# Tuning an antibody Fv against an HTH hxlR-type protein

The target is a bacterial HTH hxlR-type domain-containing protein: MQPVKKQGDDSVRSGCPVSLGLDIFGDRWTLLIVRDLMFGGKRHFREMLASEEHISSNILADRLKLLLAQDIVSAAPDPAHAQKVIYRLTEKGVALYPVLMAISEWSYQYRPVEERYLAGHLAGGAADEAEAIADLRRTHLA

The starting Fv, with each chain numbered sequentially: VH: QVQLVQSGAEVKKPGASVKVSCKASGYTFTKSVMHWVRQAPGQRPEWMGWIHILKNKPKYSQKFQDRVNLTRDTSASTVFMELINLRFEDTAIYYCIRGPSFAPWGQGTLVTVSS VL: EIVLTQSPLSLPVTLGQPASISCRSSQDLDLDPMFYTFNWFQQRPGQSPRRLIYKTSFRTSGVPDRFSGSGSGTDFTLRISRVEAEDIGVYYCMQQTPDPTTFGQGTRLEIK

The predicted pose of the binder on its target:
Amino acid sequence: MQPVKKQGDDSVRSGCPVSLGLDIFGDRWTLLIVRDLMFGGKRHFREMLASEEHISSNILADRLKLLLAQDIVSAAPDPAHAQKVIYRLTEKGVALYPVLMAISEWSYQYRPVEERYLAGHLAGGAADEAEAIADLRRTHLA
Amino acid sequence: QVQLVQSGAEVKKPGASVKVSCKASGYTFTKSVMHWVRQAPGQRPEWMGWIHILKNKPKYSQKFQDRVNLTRDTSASTVFMELINLRFEDTAIYYCIRGPSFAPWGQGTLVTVSS
Amino acid sequence: EIVLTQSPLSLPVTLGQPASISCRSSQDLDLDPMFYTFNWFQQRPGQSPRRLIYKTSFRTSGVPDRFSGSGSGTDFTLRISRVEAEDIGVYYCMQQTPDPTTFGQGTRLEIK
């Protein structure tokens, strides 16, 4: 049995893969921001504020800082609007696509998913996933 | 590779019913919906409905809801479309199609209704 | 239900020349990238339709880059930059959000 060492606020709680993931996206907002970038076509702060879940500007700003720090999202000045920033997914961010699909799959089975999303069930096997990831790479990484 | 293989052509009399099968392979069958569309000679495709495979829950177009029944057998990776009270106007090629992407289409099943 | 109106319905084209097919929706379509809302299909003689373009502008894998799609709102266009003999067939636009799924009338592309 090893003694517990004192660590700063940047230490991990455990090396468990589930725990490591939850240290980043274990709140109700972080993966919704990823969803908005990935599926909603949103690129600006104000567009993400318009989500149906009603995220506050303070929470959105805080979660974007986390996503930037974790290299899940990148930011660049908007060449068309000098005071606006364009947010995109990184390679690490695009890799969250299967995670969002797994959450959605569980919700299709156990949660009251609206009818419009039943026909829009996105996971259709390896070929559909590869197509979706290729689209995300073209949109975000090019 | 993703494949949808349908049962063979059928000739039926008015008032009969037909059941067309569609066997899926090359993907996770339960992670999809299956659409059914028919195409009469020289006409545009006409949507009949879909079935959510995991939920076993169909949705039908209003035109067909009283005559079409969509079912599936997950152990056989197969969807079935049954159309009852056949009329001459039901003569068409019937397609199963993997959704939501609408790709691929099955090879089609010609159903001919004649006396 | 949403009506899709294609123009032209018949399109004779000289080999190597461009072709353009228009599709107009009876109401604005919500082009949420989560959904496969608006798509184009090619039906060669004697074959099942195949998907050419999905989500307005993305080519299906294996579709030549001479095919492109564009549009928003009610107006959508399929373009072929240089028509080849293998392009003969009927082209359909389609929408599936909202239900019911509907198709355009088809545009028959033929070589002059």

Every complex described here is a computed model, and every outcome a prediction rather than a measurement.

## The heavy-chain loops

Q: What does heavy p.Tyr27His + p.Ser32Asn + p.Leu54Phe + p.Ser101Arg do to the starting design?

A: The mutant ranks about level, so the start remains the current lead. Heavy Arg101 forms a salt bridge with target Asp128, which serine only grazed, and hydrogen-bonds to target Tyr97. Lost packing on target Glu115 and Phe39 may offset these gains.

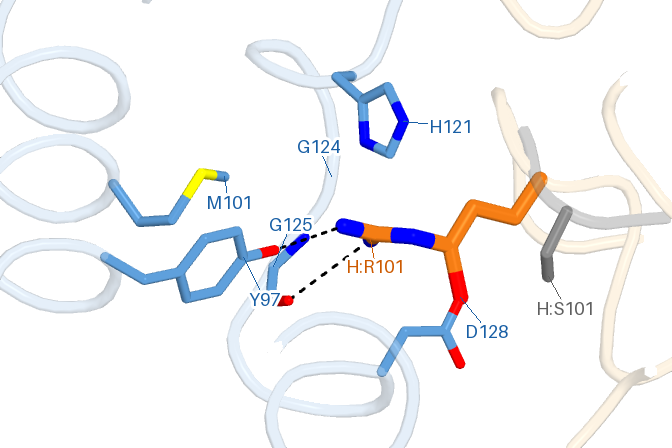
Heavy p.Ser101Arg, with the old side chain gray, the new one orange, and target residues including Tyr97 and Asp128 blue. Throughout, dashed lines are the polar contacts of just the one model drawn; the text follows the consensus of the predictions, so the two can differ.

Q: How does heavy p.Tyr27Trp + p.Lys59Asp + p.Arg98Thr + p.Pro100Ile fare?

A: It ranks lower, with no reliable pose. Heavy Lys59 and Arg98 formed salt bridges with target Glu115 and Asp128, so removing both positive charges probably suits this acidic surface poorly.

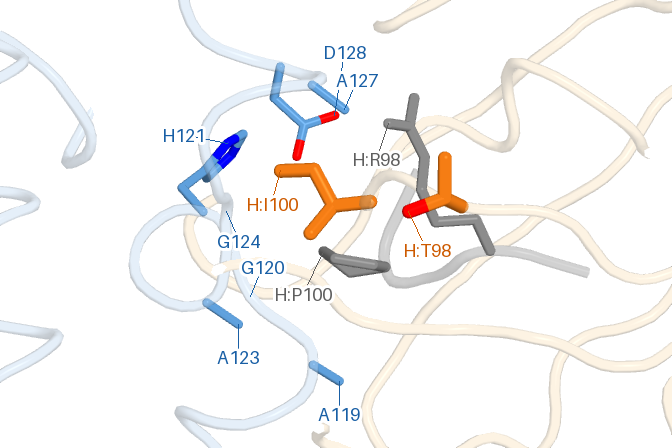
Heavy p.Pro100Ile + p.Arg98Thr near target Gly120, His121 and Asp128.

## Around target Leu118 and His121

Q: What follows from heavy p.His52Asn + p.Ala103Ile with light p.Met34Phe + p.Gln96Glu?

A: This mutant ranks far higher and becomes the current lead. Heavy Asn52 hydrogen-bonds to the backbone of target Leu118, where histidine only packed. Light Phe34 keeps methionine's contacts with target Phe39 and Tyr117, and its broad ring adds Arg35, Gly40 and Leu122.

Two previously idle positions also engage: heavy Ile103 rests against target Ala127, and light Glu96 hydrogen-bonds to target His121. The pose shifts, and no single mutation can take the credit.

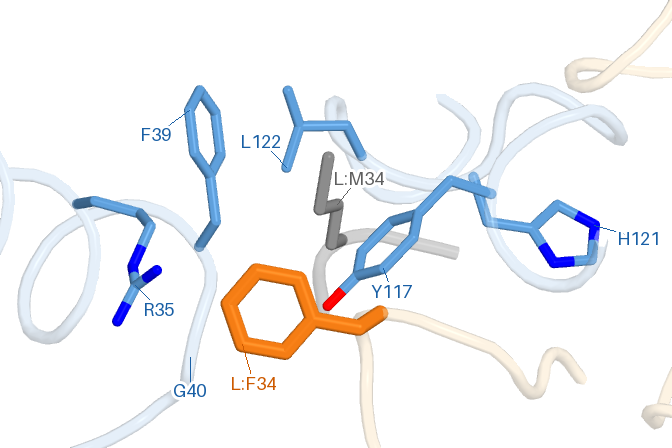
Light p.Met34Phe among target Arg35, Phe39, Tyr117 and Leu122.

Q: Where does heavy p.Lys55His with light p.Pro33Ser + p.Tyr36Gln + p.Lys55Arg land?

A: Lower than the current lead. Heavy His55 preserves the backbone hydrogen bond to target Tyr108, but light Ser33 loses proline's contact with target Gly40. Light Arg55, although still positive, drops the salt bridge to target Asp135.

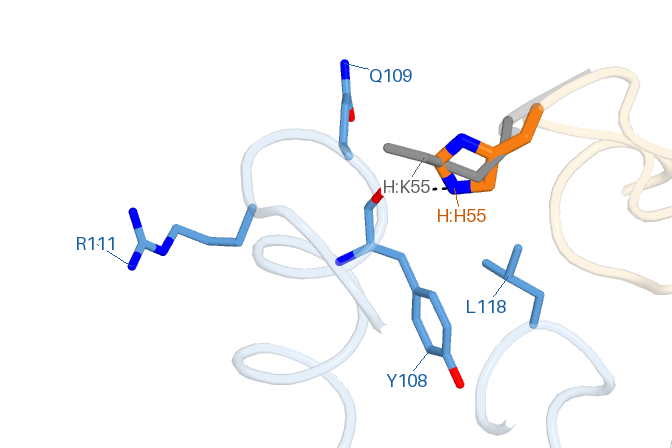
Heavy p.Lys55His beside target Tyr108 and Gln109.

## The light-chain aromatics

Q: What comes of light p.Phe34Met + p.Phe35His + p.Tyr54Val?

A: It ranks far lower and cannot be placed with confidence. Light Phe34 loses its ring, light Phe35 turns more polar where it lay against target Arg116 and Tyr117, and light Tyr54 shrinks where it covered target Gly125, Ala126 and Glu131. Reduced packing is a plausible cause.

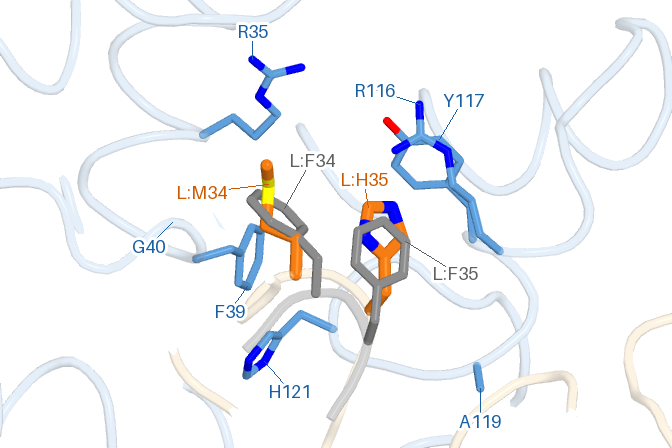
Light p.Phe34Met + p.Phe35His near target Phe39, Arg116 and Tyr117.

Q: And heavy p.Ile103Glu with light p.Phe35Tyr + p.Phe58Tyr + p.Glu96Asn?

A: This also ranks far lower, and its pose is uncertain. A charge replaces the nonpolar contact with target Ala127, while the shorter light Asn96 may fall short of target His121. Both phenylalanines also gain hydroxyls that may fit poorly.

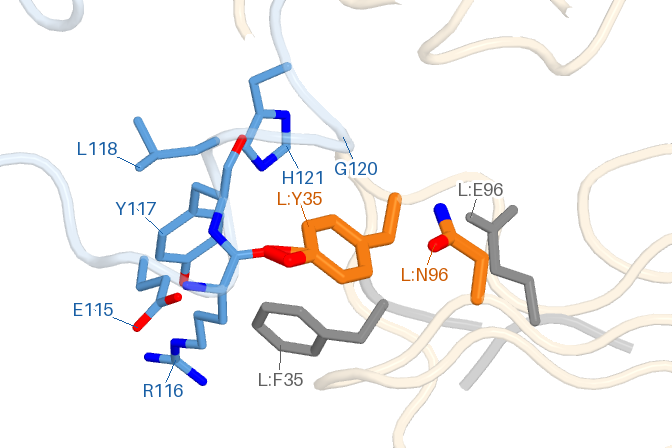
Light p.Phe35Tyr + p.Glu96Asn near target Tyr117 and His121.

Q: How does heavy p.Ser101Asp with light p.Phe35Tyr + p.Phe58Leu compare?

A: The mutant ranks far lower. Light Tyr35 leaves target Arg116 and Tyr117 for His121, on which light Glu96 no longer packs. Light Leu58 only brushes target Asp135 and Thr139, where the ring sat firmly, and heavy Asp101 merely skims target Ala127.

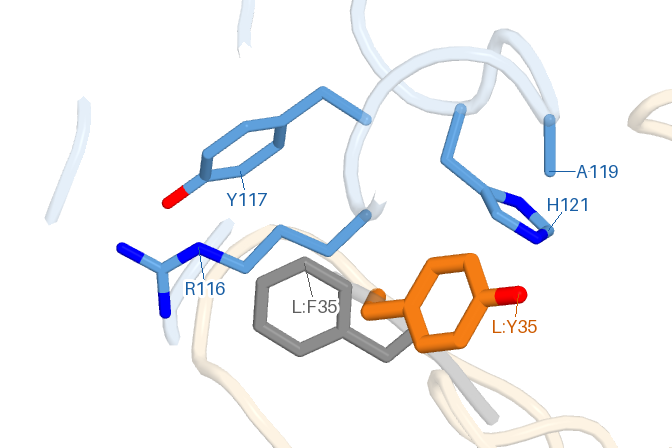
Light p.Phe35Tyr with target Arg116, Tyr117 and His121.

Q: What about heavy p.Asn52Phe + p.Leu54Phe with light p.Phe35Leu + p.Ser61Arg?

A: It ranks lower. Light Leu35 keeps the ring's partners, and light Arg61 adds a salt bridge to target Asp128. However, heavy Phe52 can only pack against target Leu118, and heavy Lys55 loses its bond to target Tyr108. Those two backbone hydrogen bonds may matter more than the added charge pair.

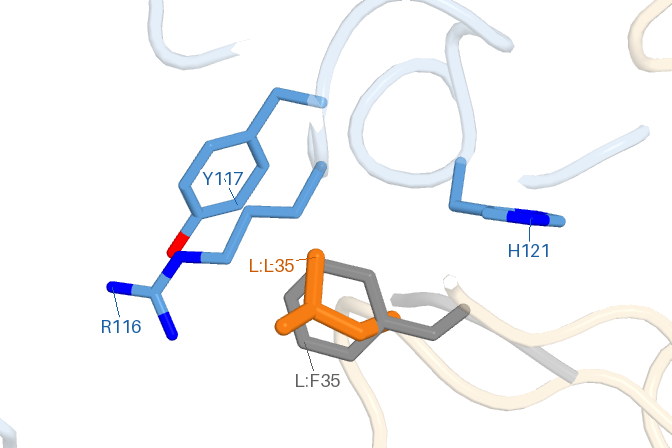
Light p.Phe35Leu beside target Arg116 and Tyr117.

Q: What results from heavy p.Arg98Val with light p.Phe34Leu + p.Lys55Tyr + p.Phe58Tyr?

A: A far lower rank, without a dependable pose. Valine cannot replace heavy Arg98's hydrogen bond to the backbone of target Ala127, nor tyrosine light Lys55's salt bridge to target Asp135. Light Leu34 probably covers less of the patch around target Phe39.

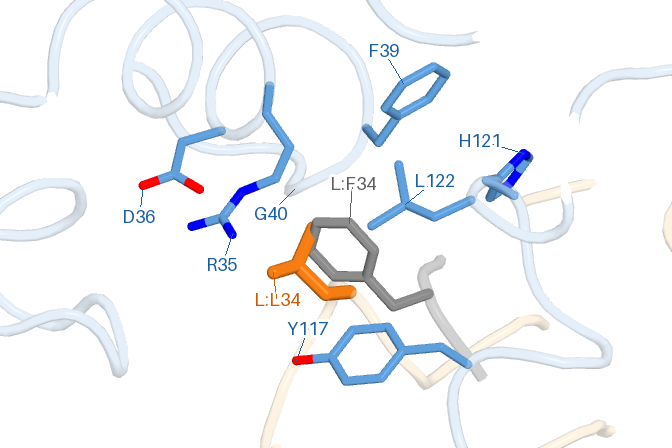
Light p.Phe34Leu among target Arg35, Phe39 and Leu122.

Q: Where does light p.Pro33Ile + p.Phe35Tyr + p.Lys55Phe + p.Ser61Asp rank?

A: Far lower, with its placement unresolved. Light Lys55's charge disappears beside target Asp135, and an acid replaces light Ser61, whose backbone bonded to target Glu131. Repulsion from this acidic helix may contribute.

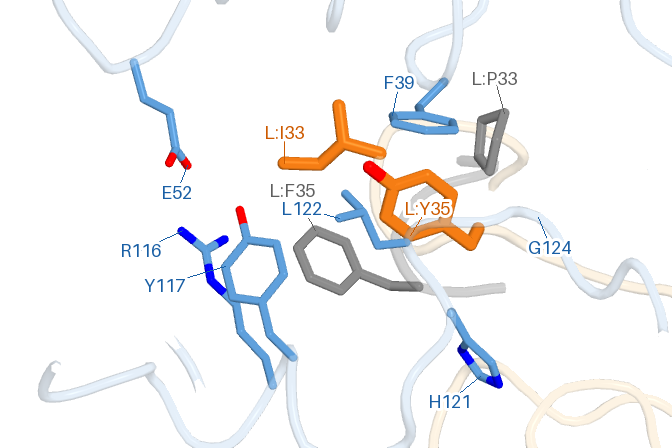
Light p.Phe35Tyr + p.Pro33Ile, overlaid on the earlier pose, near target Phe39 and Tyr117.

## Both chains along target Arg116 to Ala127

Q: What happens with heavy p.Asn52His + p.Lys55Arg and light p.Phe34Met + p.Glu96Gln?

A: The mutant ranks lower. Three mutations restore starting residues, and the pose shifts. The hydrogen bonds to target Leu118 and His121 vanish, and light Met34 misses target Arg35, Tyr117 and Leu122. New bonds to target Arg111 and Asp128 apparently do not compensate.

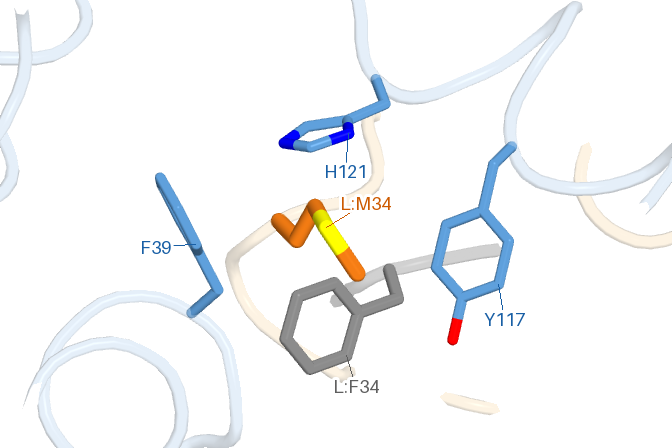
Light p.Phe34Met near target Phe39, Tyr117 and His121, with the old binder overlaid on the new pose.

Q: How does heavy p.Ser101Thr with light p.Phe35Tyr + p.Thr37Gln do?

A: It ranks far lower, which the contacts do not explain. Light Tyr35 keeps its packing and adds a hydrogen bond to target Arg116, heavy Thr101 trades target Ala127 for Gly125, and light Gln37 stays marginal.

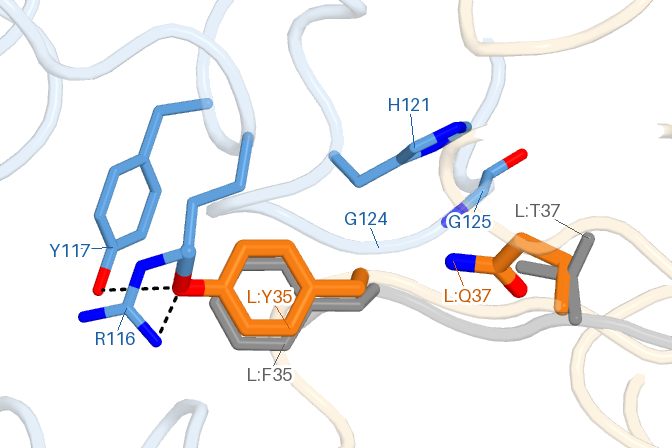
Light p.Phe35Tyr + p.Thr37Gln near target Arg116, Tyr117 and His121.

Q: What is the effect of heavy p.Ile103Asp with light p.Phe35Leu + p.Phe58Val?

A: Again the rank is far lower, and no trustworthy pose emerges. An acid replaces the isoleucine against target Ala127, and smaller side chains replace the rings against target Tyr117 and Asp135, probably eroding packing on both chains.

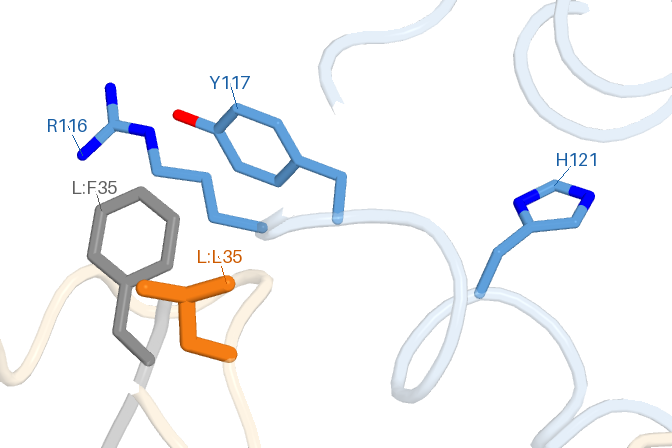
Light p.Phe35Leu with target Arg116, Tyr117 and His121.

Q: Where does heavy p.Val33Leu + p.Lys55Thr + p.Lys57Asn + p.Pro100Leu stand?

A: Far lower than the current lead. Heavy Leu33 reaches target Leu118, but heavy Asn52 loses its hydrogen bond there, perhaps through crowding. The shorter heavy Thr55 and Asn57 disengage, and heavy Leu100 gives up proline's contact with target His121.

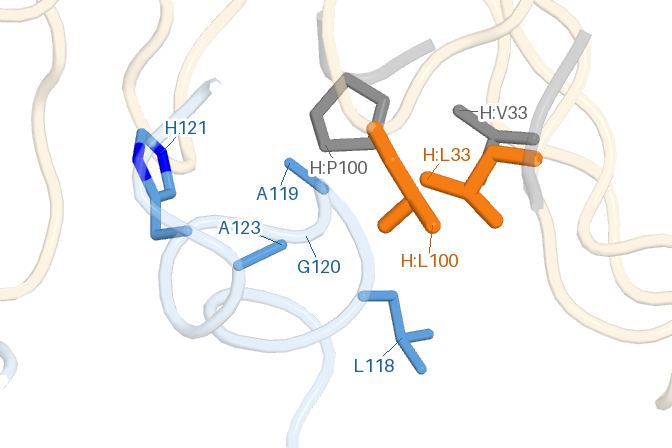
Heavy p.Pro100Leu + p.Val33Leu near target Leu118, Ala119 and Gly120.

## The rim of the interface

Q: What does heavy p.Asn56Gly with light p.Tyr36Ser + p.Pro100Thr bring?

A: It ranks higher and becomes the current lead. None of the replaced residues held a steady contact, and of the new ones only light Ser36 grazes target His121. Light Pro98 newly packs against target Arg116. The benefit may be indirect, through loop shape, but the contacts leave this open.

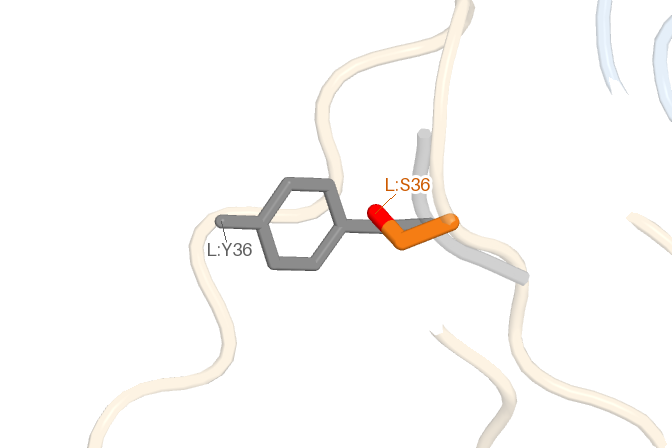
Light p.Tyr36Ser, with no target residue near enough to draw.

Q: How does heavy p.Lys55Thr + p.Ser101Leu with light p.Pro33Tyr fare?

A: This mutant ranks far lower. Light Tyr33 extends from target Gly40 to Gly41, but the pose shifts. Heavy Thr55 lacks the hydrogen bond to target Tyr108, heavy Leu101 leaves target Ala127, and heavy Lys57 loses its salt bridge to target Glu115.

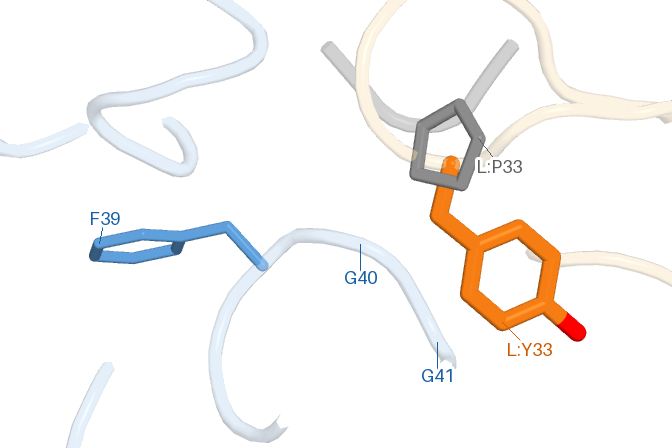
Light p.Pro33Tyr beside target Phe39, Gly40 and Gly41.

## The whole interface

The best design ranks far higher than the start and has a confidently predicted interface. It carries heavy p.His52Asn + p.Asn56Gly + p.Ala103Ile and light p.Met34Phe + p.Tyr36Ser + p.Gln96Glu + p.Pro100Thr.

Its sequence is: VH: QVQLVQSGAEVKKPGASVKVSCKASGYTFTKSVMHWVRQAPGQRPEWMGWINILKGKPKYSQKFQDRVNLTRDTSASTVFMELINLRFEDTAIYYCIRGPSFIPWGQGTLVTVSS VL: EIVLTQSPLSLPVTLGQPASISCRSSQDLDLDPFFSTFNWFQQRPGQSPRRLIYKTSFRTSGVPDRFSGSGSGTDFTLRISRVEAEDIGVYYCMQETPDTTTFGQGTRLEIK

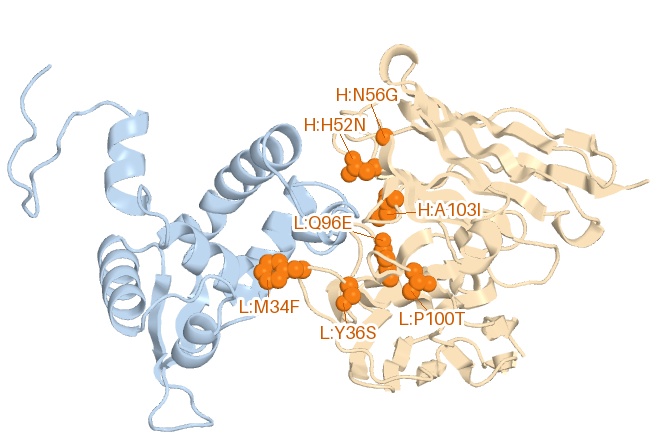
The final complex, with the target pale blue, the binder pale orange and the changed side chains as orange spheres.

The predictions favor a binder that follows target Glu115 to Ala127 closely. Polar side chains at heavy Asn52 and light Glu96 supply hydrogen bonds, while heavy Trp50, Pro100 and Ile103 supply nonpolar packing. Phenylalanine is favored at light 34 against the patch around target Phe39, at light 35 against target Arg116 and Tyr117, and at light 58 against target Asp135. Long basic side chains complete the site: heavy Lys31, Lys57 and Lys59 and light Arg51 pair with target glutamates, and heavy Lys55 and Arg98 reach the target backbone.

Because mutations came in groups, the warnings are tentative. The predictions disfavor tyrosine at light 35, replacing light Phe34 or Phe58, acids at heavy 103, branched side chains in place of heavy Pro100, and removing positive charges that face the target's acids.